The target was a CARD domain-containing protein from Otophysi, possibly one domain of it.

Target sequence: IKMSALSEKELNGCRTLLALLSAGDLLALSDTVTNRLVCVESPREAIEAIVAYSQSAEELLKRRRVHREVIFKYLAKEGVVVPPNSEKHQLVKRTLELWSSGNVGIKTCHKLRTYLTTRAISMNGDLSTSGGM

Starting nanobody, numbered sequentially: QVQLVESGGGLVQVGGSLRLSCVVSGSFSSYNSTGWYRQAPGKRREMVADILSSGTTLYAGSVKGRFTISRDNAKKTSYLQMNNVKPEDTGVYYCRLRSRFTYWGQGTQVTVSS

All structures and binding effects described here were predicted by computation, and none was measured in a laboratory.

The first trial applied S54H+L58F+Y59H+S99Y to the starting design. In CDR2, L58 had packed on target A49, Y59 had shared a backbone hydrogen bond with target C39, and S54 had grazed target R15 and E48. In CDR3, S99 had brushed target S4. The variant ranked worse and was dropped. It had no reliable pose; larger side chains may have crowded the interface, but no swap could be singled out.

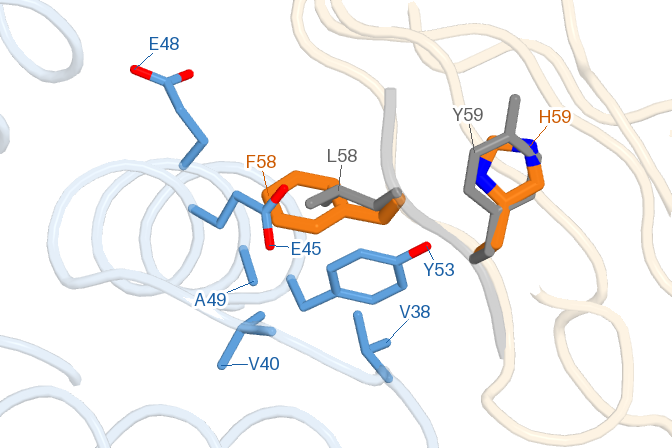
L58F and Y59H are shown near target V38, A49 and Y53, with old side chains gray, new ones orange and target residues blue. Throughout, dashed lines are the polar contacts of just the one model drawn; only those that persist from model to model count as bonds in the text.

Trial 2 made Y31D in CDR1, where the tyrosine had no persistent target contact. Predicted affinity rose, and this design became the current lead. D31 made no lasting contact either, but the pose shifted, bringing binder L58 against target Y53 and binder R96 against target M3. The benefit was probably indirect.

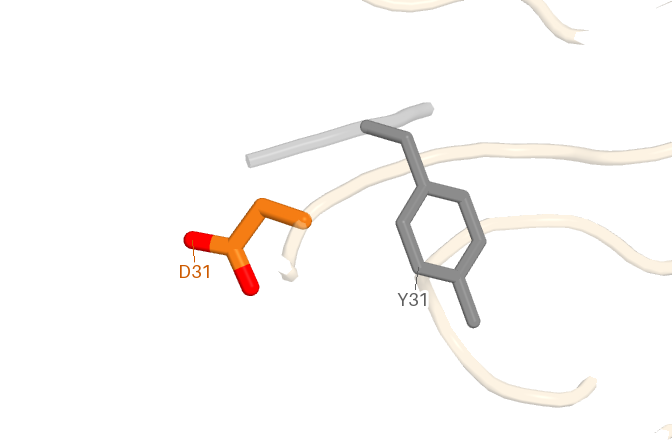
Y31D is shown, with no target residue close enough to draw.

Trial 3 introduced R100H in CDR3, where the arginine had only skimmed target L127. Computed binding went down sharply, and the swap was rejected. The model could not place the variant reliably, a loss that so marginal a contact did not explain.

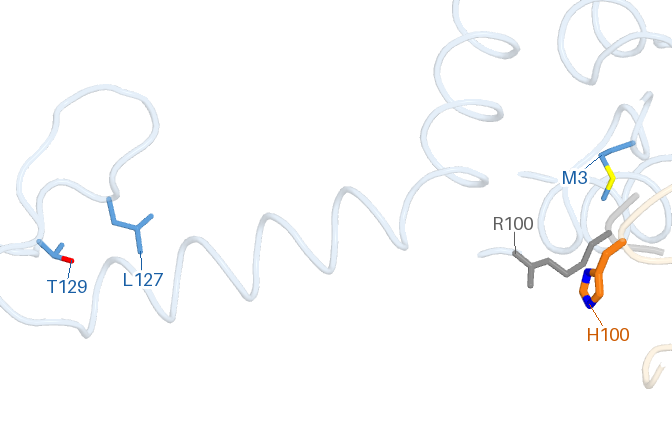
R100H is shown with target M3, L127 and T129.

Trial 4 replaced the same arginine, still just brushing target L127, through R100I. This variant ranked worse than the current lead and was discarded. Its pose was also uncertain. Since neither histidine nor isoleucine served, arginine's length or charge may have mattered.

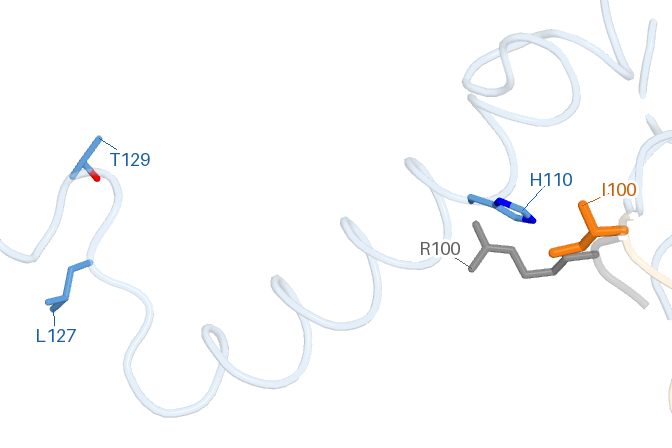
R100I is shown with target H110, L127 and T129.

Trial 5 combined T56I+Y59V+R96S+R100I. Binder T56 had rested on target E48 and R96 on target M3, while Y59 and R100 had made the contacts already described. The variant was expected to be a much weaker binder and was set aside. No dependable pose emerged. R100I had been unfavorable alone, and the other swaps presumably added to the cost.

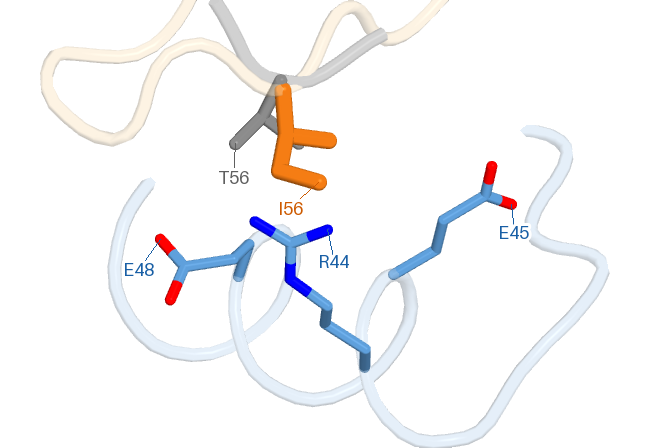
T56I is shown with target R44, E45 and E48.

Trial 6 made N32Y+S33E+R96W+R98K. The two CDR1 residues had lacked stable contacts; in CDR3, R96 had packed on target M3 and R98 had hydrogen-bonded to the backbone of target S4. Computed binding went up, giving a new lead. In a shifted pose, K98 lay against target M3, while Y32, E33 and W96 held no consistent contact. Binder L58 traded target Y53 for V38, binder K64 hydrogen-bonded to the backbone of target C39, and binder W104 packed on target I1. The repositioning may have helped, but no individual swap could be credited.

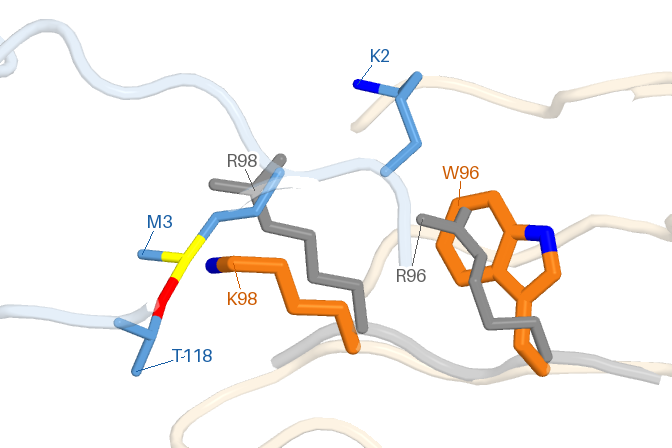
R98K and R96W are shown with target K2, M3 and T118.

Trial 7 paired Y32N+L52F. Binder Y32 had no regular contact, whereas L52 in CDR2 had packed on E48 and A52 of a target helix. The design ranked better and took over as the current lead. F52 kept both partners, and the restored N32 stayed free. As the pose moved, binder M47 reached target I1, and binder T56 and L58 reached target E45. Binder K64 lost its hydrogen bond to target C39, packing on E41 and salt bridge with E45. A phenyl ring plausibly covered the small alanine and the glutamate's aliphatic stem better than leucine, though the swaps were not tested separately.

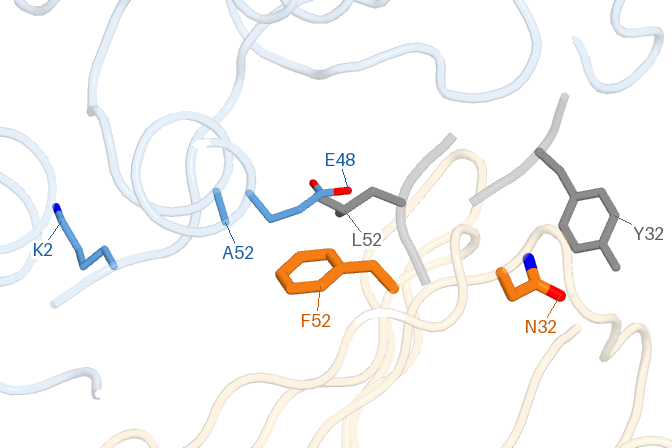
L52F and Y32N are shown with target K2, E48 and A52.

Trial 8 altered CDR2 with F52I+T56D+L58M+Y59R. Binder F52 had covered target E48 and A52, and T56 had hydrogen-bonded to target R44 while packing on E45 and E48. Binder L58 had nestled among target V38, E45, E48 and A49, and Y59 had paired with the target C39 backbone. Predicted affinity fell steeply, so the current lead stood. The pose was unresolved. Placing aspartate beside two glutamates and removing the phenyl ring were both possible causes.

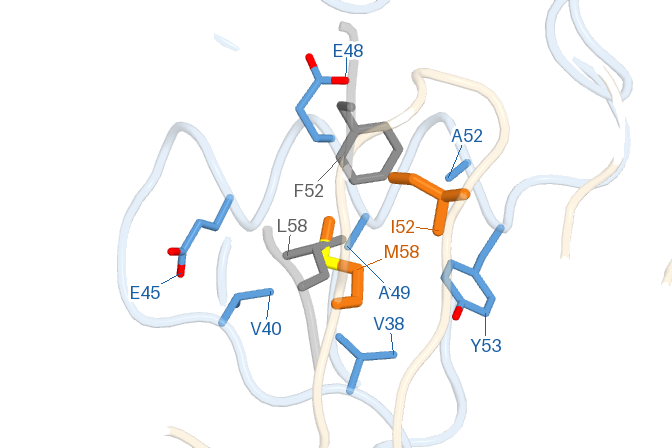
L58M and F52I are shown with target V38, E45, E48, A49 and A52.

Trial 9 tested L58N alone, at the leucine surrounded by target V38, E45, E48 and A49. The variant ranked far worse and was not kept. It yielded no trustworthy pose. Asparagine resembles leucine in shape but is polar, suggesting that this site needed a hydrophobic side chain.

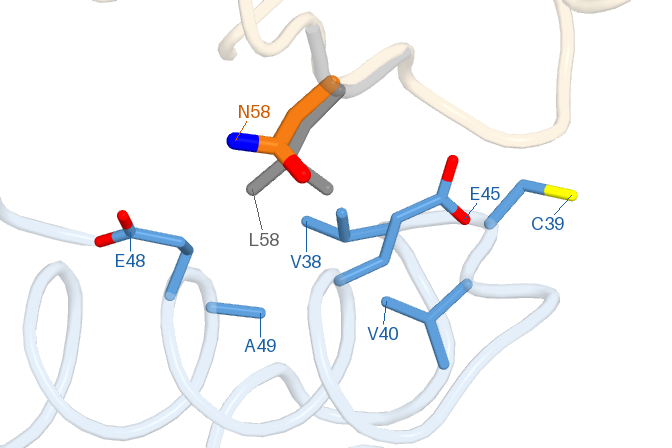
L58N is shown with target V38, E45, E48 and A49.

Trial 10 made F52Y+K98Y. Binder F52 had packed on target E48 and A52, and K98 had by then only grazed target S4. A much weaker binder was predicted, and both swaps were dropped. The complex could not be modelled with confidence. The added hydroxyl at 52 or the bulky ring at 98 may have fitted poorly.

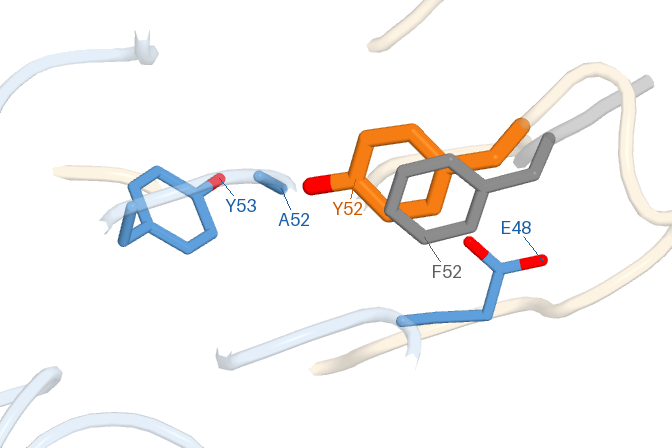
F52Y is shown with target E48, A52 and Y53.

Trial 11 introduced S99A at a CDR3 residue without a sustained target contact. Computed binding was essentially unchanged, and the current lead was retained. A99 also stayed clear of the target. The pose shifted, adding a backbone hydrogen bond from binder S54 to target R44 and separating binder M47 from target I1. The serine hydroxyl appeared dispensable.

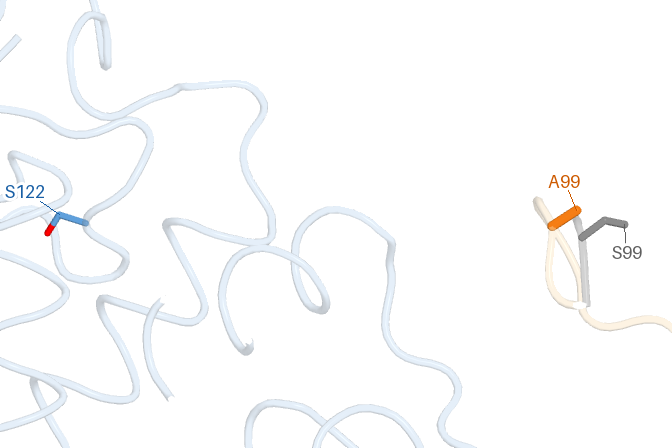
S99A is shown with target S122.

Trial 12 made F52H, exchanging the ring that sat on target E48 and A52. Predicted affinity fell substantially, and phenylalanine was kept. H52 scarcely reached either residue, although binder K64 regained its salt bridge with target E45 in an altered pose. The smaller, more polar ring probably could not supply the same nonpolar packing.

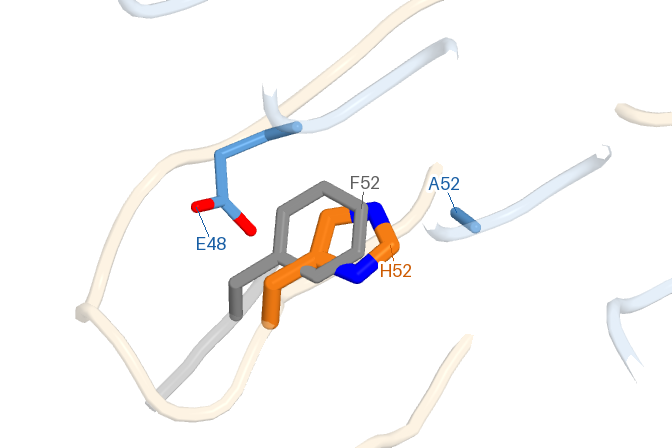
F52H is shown with target E48 and A52.

Trial 13 tested T57N in CDR2, where threonine had lightly touched target E45. The variant ranked about level with the current lead and was not adopted. N57 kept that faint contact, while binder Y37 gained a hydrogen bond to the backbone of target I1 and binder M47 lost its packing there. Position 57 seemed peripheral.

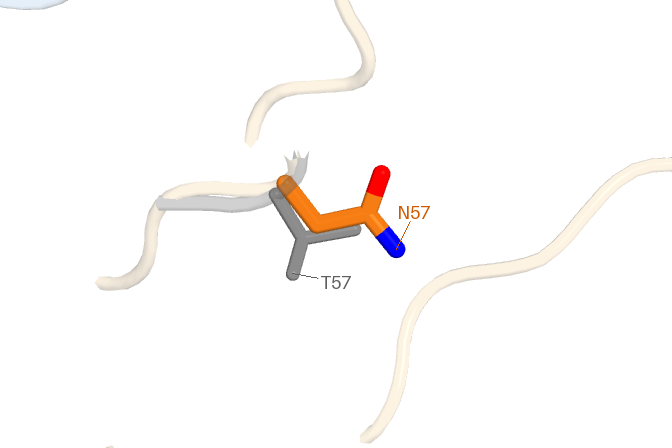
T57N is shown, with no target residue near enough to draw.

Trial 14 combined T56I+Y59T+W96L+R100K. Binder T56 had engaged target R44, E45 and E48, and Y59 the backbone of target C39. Binder W96 and R100 had by now packed on target M3 and M133, respectively. Computed binding dropped markedly, leaving the current lead in place. No credible pose was found. Isoleucine could not form threonine's side-chain hydrogen bond and leucine offered less surface than tryptophan, but the causes could not be separated.

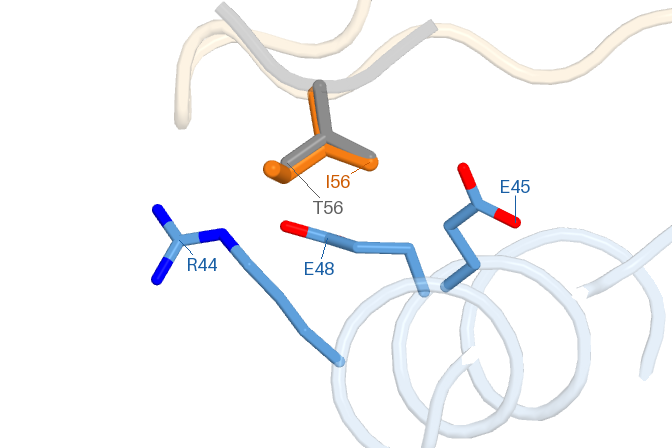
T56I is shown beside target R44, E45 and E48.

Trial 15 applied E33S in CDR1, where the glutamate had grazed target R15. The design was expected to be a stronger binder and became the current lead. The restored S33 had no steady contact, but binder K98 gained a hydrogen bond to the backbone of target S4. The smaller, neutral residue may have let CDR3 settle, and S33E had probably not driven the gain in trial 6.

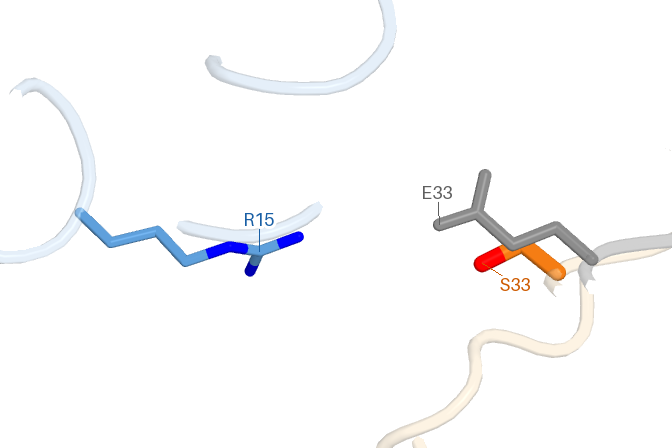
E33S is shown with target R15.

This design was the best overall. It carried Y31D+L52F+R96W+R98K, ranked far better than the start and had a confidently predicted interface.

Final sequence: QVQLVESGGGLVQVGGSLRLSCVVSGSFSSDNSTGWYRQAPGKRREMVADIFSSGTTLYAGSVKGRFTISRDNAKKTSYLQMNNVKPEDTGVYYCWLKSRFTYWGQGTQVTVSS

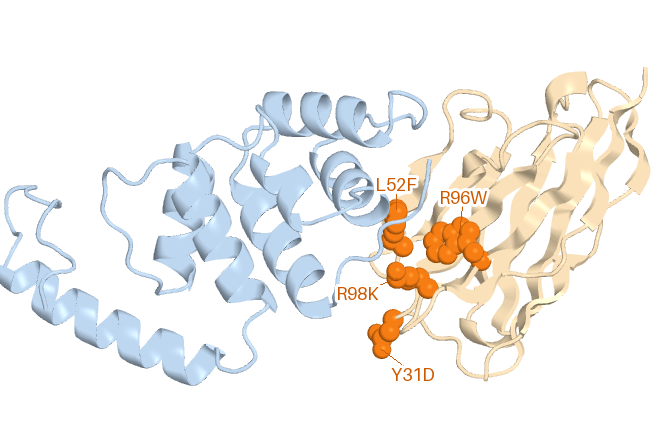
The final complex is shown with the target pale blue, the binder pale orange and side chains differing from the start as orange spheres.

Overall, the predictions favored nonpolar CDR2 packing on the target helix, with phenylalanine at binder position 52 over target E48 and A52, and leucine at 58 among target V38, E45, E48 and A49. Small polar binder residues bordered this patch: D50 hydrogen-bonded to target Y53, S54 hydrogen-bonded to target E48, and T56 packed on target E45 and E48. Along the adjacent target loop, binder Y59 and G61 paired backbone to backbone with C39 and L37, and the positive binder K64 formed a salt bridge with E41.

At the target's N-terminus, the favored design placed aromatic Y37, W96 and W104 on target M3 and hydrophobic M47 on target I1, with binder Y37 and K98 hydrogen-bonding to the target backbone. The predictions also preferred aspartate to tyrosine at binder position 31 and serine to glutamate at 33. They argued against polar replacements at 52 or 58 and against histidine or isoleucine in place of R100, while conservative swaps at 57 and 99 made little difference.